# Substitutions in a minibinder against Aec77

Target, Aec77: MKLSLMLEANRINVQALNMGRIVVDVDGVNLTELINKVAENGYSLRVVEESDQQSTCTLPPFATLAGIRCSTAHITEKDNAWLYSLSHQTSDFGESEWIHFTGSGYLLRTDAWSYPVLRLKRLGLSKTFRRLVITLTRRYGVSLIHLDASAECLPGLPTFNW

Starting minibinder: NDSDDEQDARMKRVMRESQQRVLALLAEVSEASGGKGGKYRVVVYFNVFPANDDDDTGEYFVRTTIEAYQ

Predicted starting complex, target first:
């Protein structure tokens, strides 16, 4: 995929551009300037060093993820039934690729889609469930949501008995 | 149905604008660096969320995650 565009400038080569992800090679870039510019725009930057002479593990991009674990009491019985169905789809690129049944709950990878809440809406999950996902993501900055029957409820969030 | 298509289009526009903002930032850094410095592979992930799930007003937040590799 190519940008047709504003980055025909020197020393910038877009290697991938798809919905939700950019991979760009830049050459001749001052690190201090990069750090400052990223910070000016409210982003955080992590620079990953490559070791030439050591067998040290260098983690690939986004190998660590922030997650939150909370009780399935935060979802309705109807949404639970729907999550169960979605997590057991057998297609190669179905919803089970990002909604995983864990035996006692579900693990949702909100970084798997560029528009995860829109996807949940199209799948028929309730406004209550979508609000939970938005709240956890925005308030706690997580990309993994682990709903578990044995986990504690989070303060200030609705619960449902079922 | 038309409302869902309009919301989808607005979210896609926000995604494109966020991508363009990051690319413009990198171009600015390249220009300011004057060709001096190192090589990096920059990987950026974007996820667009409505400000709330009822919001038809076009308010969104974008979770942007950035790593740079030397």
């Amino acid at each position: 995929m190519k940008l047709s565009l504003m980055l025909e400038a020197n020393r910038i080569n877009v290697q991938a551009l798809n919905m939700g992800r950019i991979v760009v090679d830049v050459d001749g870039v001052n690190l201090t300037e990069l750090i400052n510019k990223v910070a000016e725009n409210g982003y955080s930057l992590r620079v990953v060093e490559e070791s030439d002479q050591q067998s040290t593990c260098t983690l690939p991009p986004f190998a660590t993820l922030a997650g939150i674990r909370c009780s399935t009491a935060h979802i309705t019985e109807k949404d639970n039934a729907w999550l169960y169905s979605l997590s057991h789809q057998t297609s190669d690129f179905g919803e089970s690729e990002w909604i995983h049944f864990t035996g006692s709950g579900y693990l949702l990878r909100t970084d798997a889609w560029s528009y995860p809440v829109l996807r949940l809406k199209r799948l028929g999950l309730s406004k209550t469930f979508r609000r939970l996902v938005i709240t956890l993501t925005r308030r706690y900055g997580v990309s993994l949501i682990h709903l578990d029957a044995s986990a504690e409820c989070l303060p200030g969030l609705p619960t449902f008995n079922w | 149905n038309d409302s869902d298509d309009e919301q989808d289009a607005r979210m896609k526009r926000v995604m494109r604008e966020s991508q363009q903002r990051v690319l413009a930032l990198l171009a600015e850094v390249s220009e300011a660096s004057g060709g001096k410095g190192g090589k990096y592979r920059v990987v950026v992930y974007f996820n667009v969320f409505p400000a709330n799930d009822d919001d038809d007003t076009g308010e969104y937040f974008v979770r942007t995650t950035i790593e740079a590799y030397q």

All structures here were generated by a model, and the effects on binding were predicted from them rather than measured.

## N to S at position 47, F to I at 49, F to L at 61, T to W at 65

These four substitutions were evaluated together, and the mutant was predicted to bind about as tightly as the starting design, which remained the current lead.

The binder's N47 had hydrogen-bonded to the backbone of target W113, whereas the shorter serine only grazed that region. Binder I49 traded the phenylalanine's contacts with target P116, V117 and T137 for R138, and L61 gave up most of its predecessor's packing. Position 65 moved from target F62 to D111. New contacts may have offset the losses, but the individual effects could not be separated.

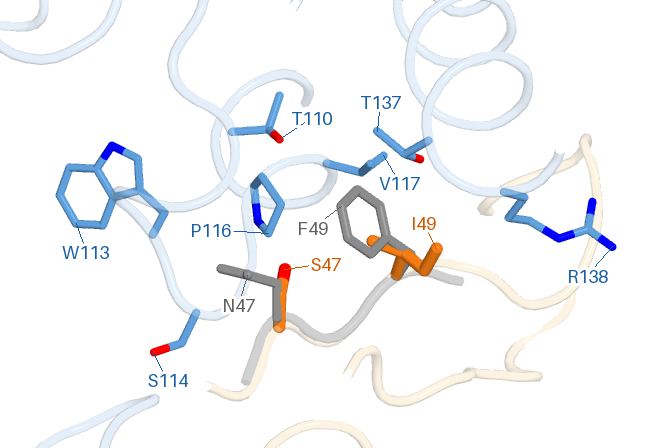
F to I at position 49 and N to S at 47, with old side chains gray, new ones orange, and target residues including W113, P116 and R138 blue. Only one of the repeated predictions is pictured each time, with dashes for its possible hydrogen bonds; the text counts only contacts that most of the models share.

## S to N at position 30, F to D at 46, F to Y at 49, A to G at 68

Where these substitutions were made, predicted affinity slipped, and the starting design stayed in the lead.

The mutant could not be placed reliably on the target, so only the old contacts offered clues. Binder F46 had rested against target G20 and I22, an unpromising site for a charged aspartate. Binder A68 had paired its backbone with target R46 and V48, and a flexible glycine could have loosened that strand. Neither suspicion was tested separately.

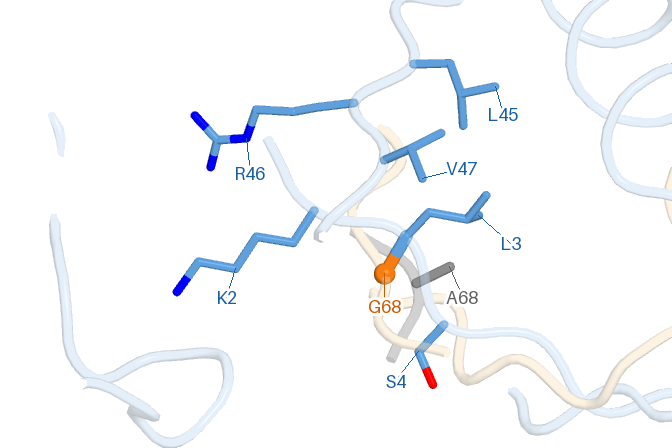
A to G at position 68, near target L45, R46 and V47.

## R to N at position 21, A to R at 27, R to K at 63, E to N at 67

The prediction for this set against Aec77 was a probable wash, and it was not kept.

Binder positions 21 and 27 were marginal contacts before and after. Lysine at 63 lost the arginine's hydrogen bonds to target T110 and V142, while asparagine at 67 gave up a salt bridge to target R46 and lay against P61. Binder D53 gained a backbone hydrogen bond to target R131. Either the lost polar contacts were worth little or something compensated for them.

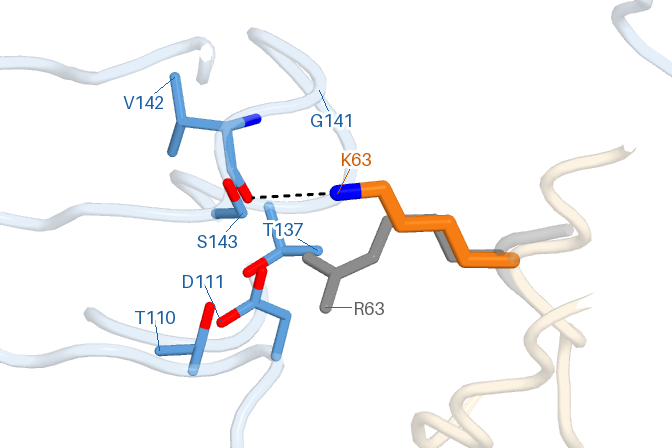
R to K at position 63, with target T110, G141, V142 and S143.

## R to E at position 63

With R to E at position 63, the modelled interaction was essentially undisturbed, so the current lead kept its arginine.

The glutamate abandoned the hydrogen bonds to target T110 and V142 and formed a salt bridge with R138. This part of the binder's second strand seemed to accept either charge, probably because the target offered both backbone carbonyls and a basic side chain within reach.

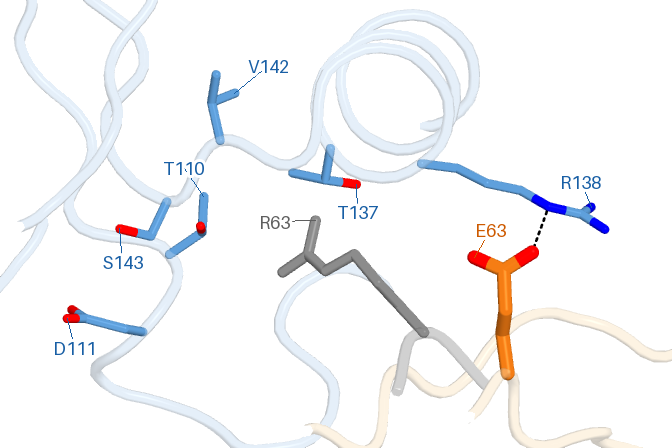
R to E at position 63, with target T110, R138 and V142.

## N to Q at position 47

Once N to Q at position 47 was made, the binder was expected to grip the target more tightly, and this mutant became the current lead.

In the binder's first strand, asparagine had hydrogen-bonded only to the backbone of target W113. Glutamine kept that bond, added one to the backbone of T110 and packed against S114. The extra methylene plausibly let the amide span both sites. Binder R63 lost its bond to the side chain of target T110 but found the backbone of G141.

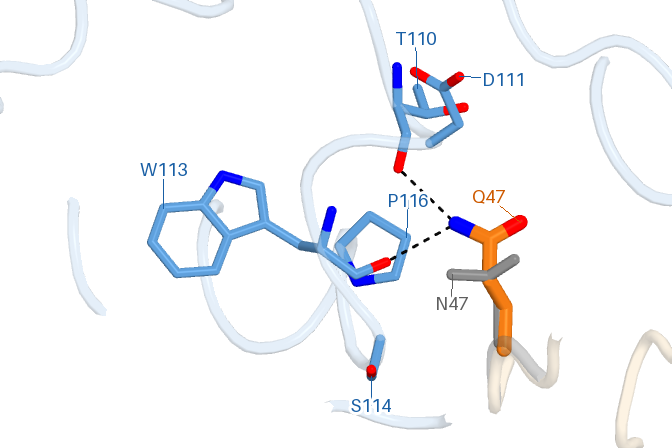
N to Q at position 47, among target T110, W113 and S114.

## A to Q at position 27

The next substitution was A to Q at position 27, and the result was predicted to be about as tight a binder as the current lead. It was not carried forward.

From the binder's helix, alanine had only brushed target L7 and I12. Glutamine made fuller contact with I12, but binder L23 lost its packing against target L7, so the changes may have cancelled.

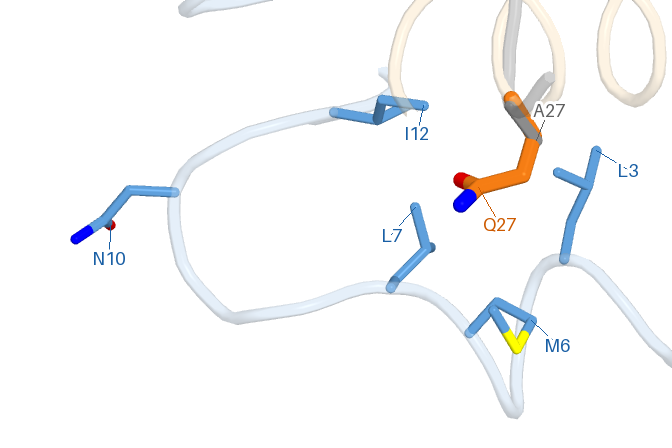
A to Q at position 27, near target L7, N10 and I12.

## D to R at position 8, K to W at 12, K to L at 39, Y to L at 40

Where these four changes were made, computed affinity was preserved, and the current lead stood.

Binder D8 had formed a salt bridge with target R122, and arginine put a like charge there instead, while tryptophan at 12 scarcely reached target Y115. Binder L39 added contact with target D25. Binder L40 lost packing against target V26 and L31 but kept its backbone hydrogen bond to V26. The surviving strand pairing may have mattered more than these side chains.

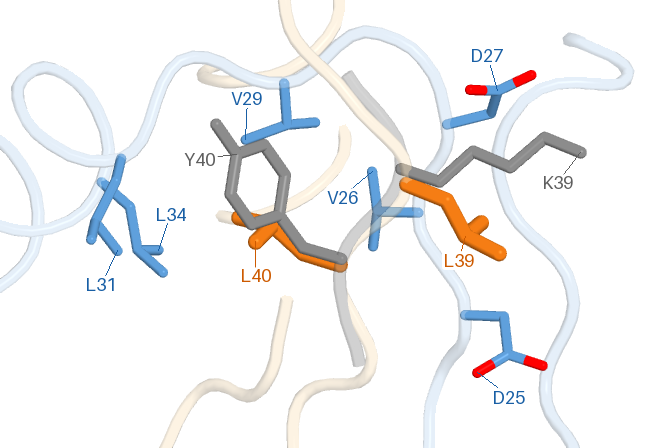
Y to L at position 40 and K to L at 39, with target D25, V26, D27, V29 and L31.

## F to Y at position 49

F to Y at position 49 came out of the prediction as a probable draw, and phenylalanine stayed.

Both rings lay against target P116, V117 and T137. The added hydroxyl found no hydrogen-bonding partner on the target, suggesting that the patch had room for it but little use for it.

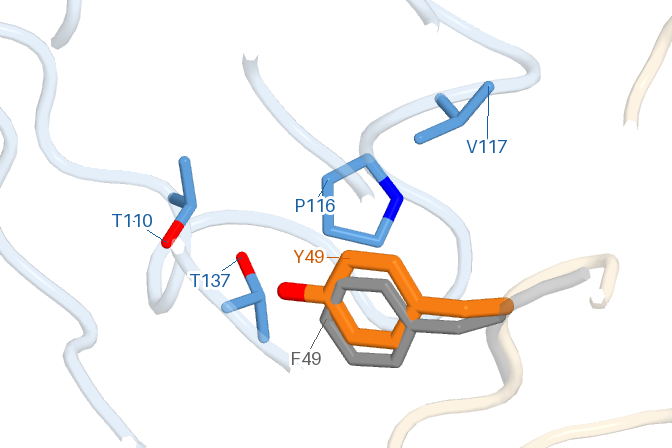
F to Y at position 49, with target P116, V117 and T137.

## K to Y at position 39

After K to Y at position 39, the predicted interaction was about as strong as before, and the mutant was set aside.

Lysine had leaned on target D27. Tyrosine did so too, and added packing and a hydrogen bond with D25. However, binder Y40 lost its packing against target V26, and binder D4 and Q7 lost their polar contacts with target K121, perhaps offsetting the local gain.

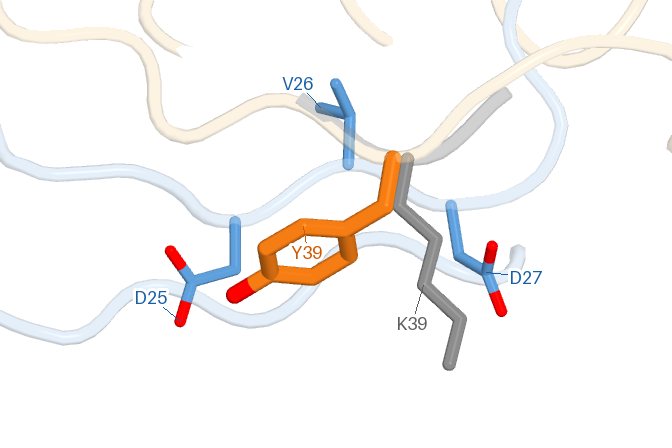
K to Y at position 39, beside target D25, V26 and D27.

## F to L at position 49, D to R at 55, E to Q at 67, Y to W at 69

Once these substitutions were in place, the binder was expected to hold the target more loosely than the current lead did, and none was retained.

Two salt bridges disappeared, from binder D55 to target R130 and from binder E67 to target R46. The new R55 made no lasting target contact. Leucine at 49 exchanged target V117 for R138, and tryptophan at 69 added target P60. An earlier mutant had tolerated losing the E67 bridge, which made the charge reversal at 55, beside a basic target surface, a reasonable but unproven suspect.

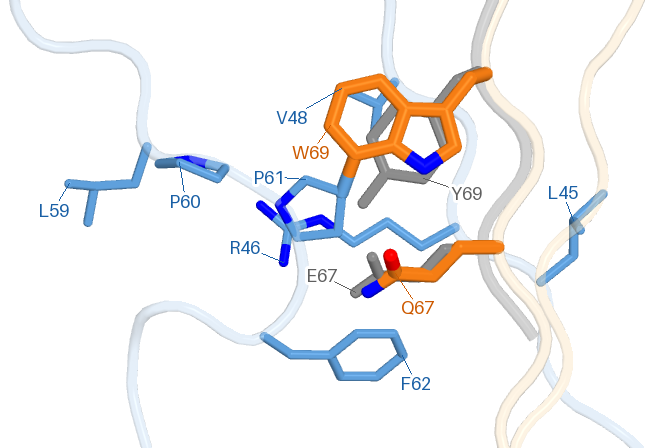
E to Q at position 67 and Y to W at 69, with target R46, V48, P60, P61 and F62.

## V to I at position 42

Here V to I at position 42 was evaluated, and the mutant was computed to bind about as tightly as the current lead, which kept valine.

The backbone hydrogen bond to target V24 persisted, and the larger side chain reached target V26. Both residues are beta-branched and suit a strand, so the pairing was probably served equally well by either.

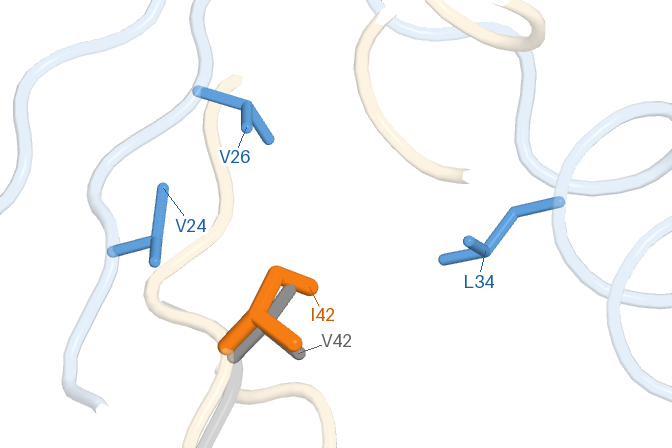
V to I at position 42, near target V24, V26 and L34.

## M to N at position 15, S to Y at 30, P to F at 50, A to L at 68

Where this combination was introduced, predicted affinity fell, and the current lead was unchanged.

Binder M15 had packed against target G20 and Y115, whereas asparagine contacted M19 instead. Binder P50 had fitted against target V117 and I134, but phenylalanine only skimmed I134. The larger residues at 30 and 68 did gain contacts, tyrosine with target R11 and V29, and leucine with target L34 and V47. The packing lost at 15 and 50 may have outweighed these gains, although no single substitution could be blamed.

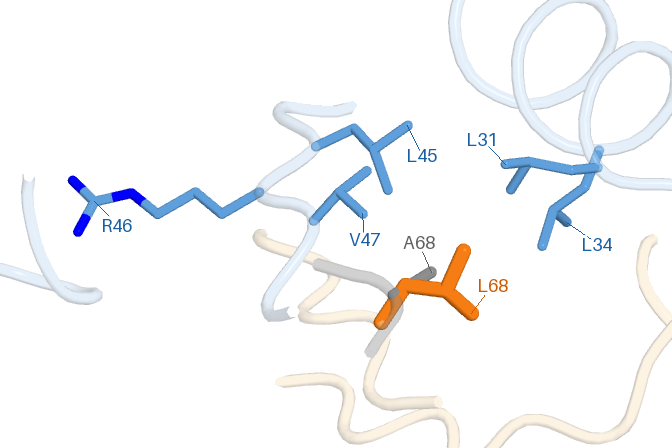
A to L at position 68, with target L34, R46 and V47.

## L to I at position 23

For L to I at position 23, the prediction was a probable improvement, and the mutant became the current lead, with Q47 carried along.

Leucine had reached from the binder's helix to target L3, L7 and I22. Isoleucine kept L7 and I22 and exchanged L3 for V14. In the binder's first strand, V44 gained packing against target I22 and Y45 against target G20 and R21, while F46 lost packing against G20. Since the two residues are isomers, shape was the likely cause, perhaps letting helix and strand settle together on this hydrophobic patch.

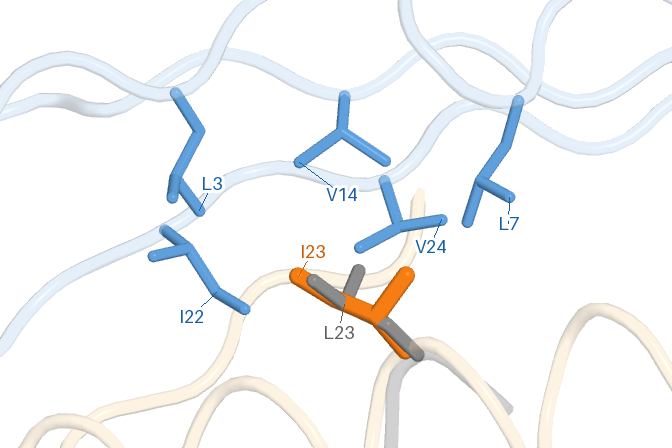
L to I at position 23, among target L3, L7, V14 and I22.

## K to R at position 39

K to R at position 39 left the computed interaction essentially undisturbed, and lysine was retained.

Arginine rested on target D27 just as lysine had, without forming a salt bridge, and binder Y40 lost its packing against target V26. Taken with the tyrosine and leucine mutants, this suggested a permissive position.

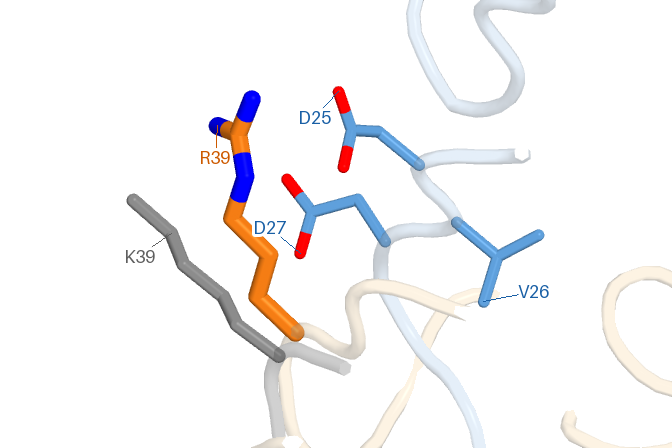
K to R at position 39, beside target D25, V26 and D27.

## S to A at position 30

Once S to A at position 30 was made, the binder was predicted to grip about as tightly as the current lead, which it did not replace.

Removing the hydroxyl eliminated a hydrogen bond to the backbone of target N10 and left only glancing contacts. That bond apparently contributed little, as often happens where water can take the partner's place.

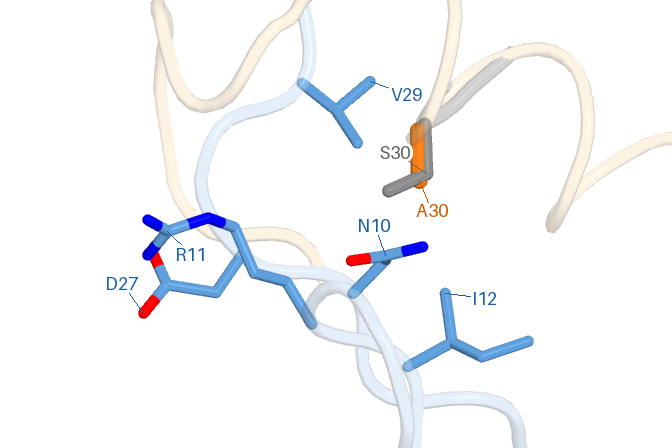
S to A at position 30, near target N10, R11 and I12.

## D to E at position 8, Q to M at 20, S to A at 30, Y to Q at 45

These four substitutions were evaluated as a group, and the result was a tighter predicted binder than the current lead. All four were kept.

Binder E8 preserved the salt bridge to target R122 and added packing against L118, while binder D5 gained its own bridge to R122. Position 20 had no stable target contact before or after. Binder A30 hydrogen-bonded through its backbone to target R11, although the same substitution alone had been neutral. Binder Q45 shed several of the tyrosine's contacts but kept target F62 and hydrogen-bonded to target R21. The gain may have arisen around position 8, position 45 or both.

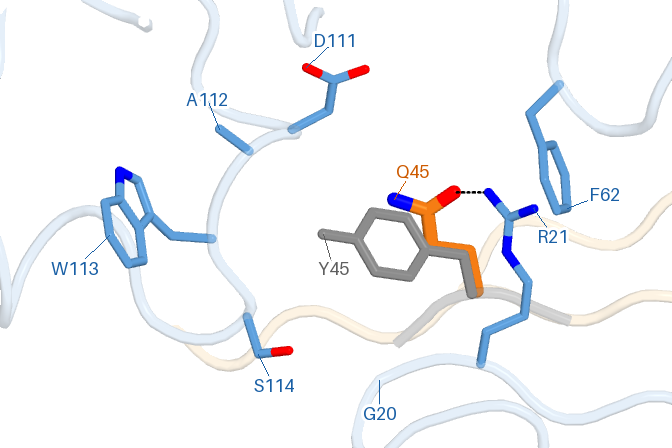
Y to Q at position 45, with target R21, F62, D111 and W113.

## The best design and what the predictions favor

That last mutant was the best overall, and its predicted binding was far better than that of the starting design.

Its sequence: NDSDDEQEARMKRVMRESQMRVIALLAEVAEASGGKGGKYRVVVQFQVFPANDDDDTGEYFVRTTIEAYQ

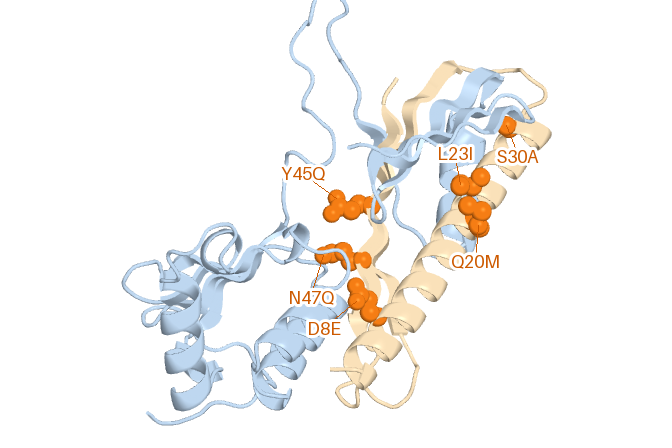
The whole final complex, with the target pale blue, the binder pale orange and side chains that differ from the start as orange spheres.

The modelled interface rested on backbone pairing. Binder positions 40, 42, 44 and 46 ran along target V26, V24, I22 and G20, and binder positions 66 and 68 paired with target R46 and V48. On that framework, the two preferences shown by single substitutions were glutamine at 47, long enough to reach two target backbone sites, and isoleucine at 23, against the hydrophobic patch around target V14 and I22. Binder E8, M20, A30 and Q45 were favored only as a set.

More tentatively, the predictions favored keeping nonpolar residues at binder positions 15, 46 and 50, and an acid at 55 facing target R130. Polar or charged replacements at 15 and 46, a bulky ring at 50, a positive charge at 55, and glycine or leucine at 68 all appeared in mutants with weaker predicted binding, though always alongside other changes. Positions 27, 39, 42 and 63 tolerated substitution without benefit, and 49 accepted either phenylalanine or tyrosine. Adding contacts was not enough in itself, and the isolated gains came from small changes in reach and shape that kept a side chain's chemistry.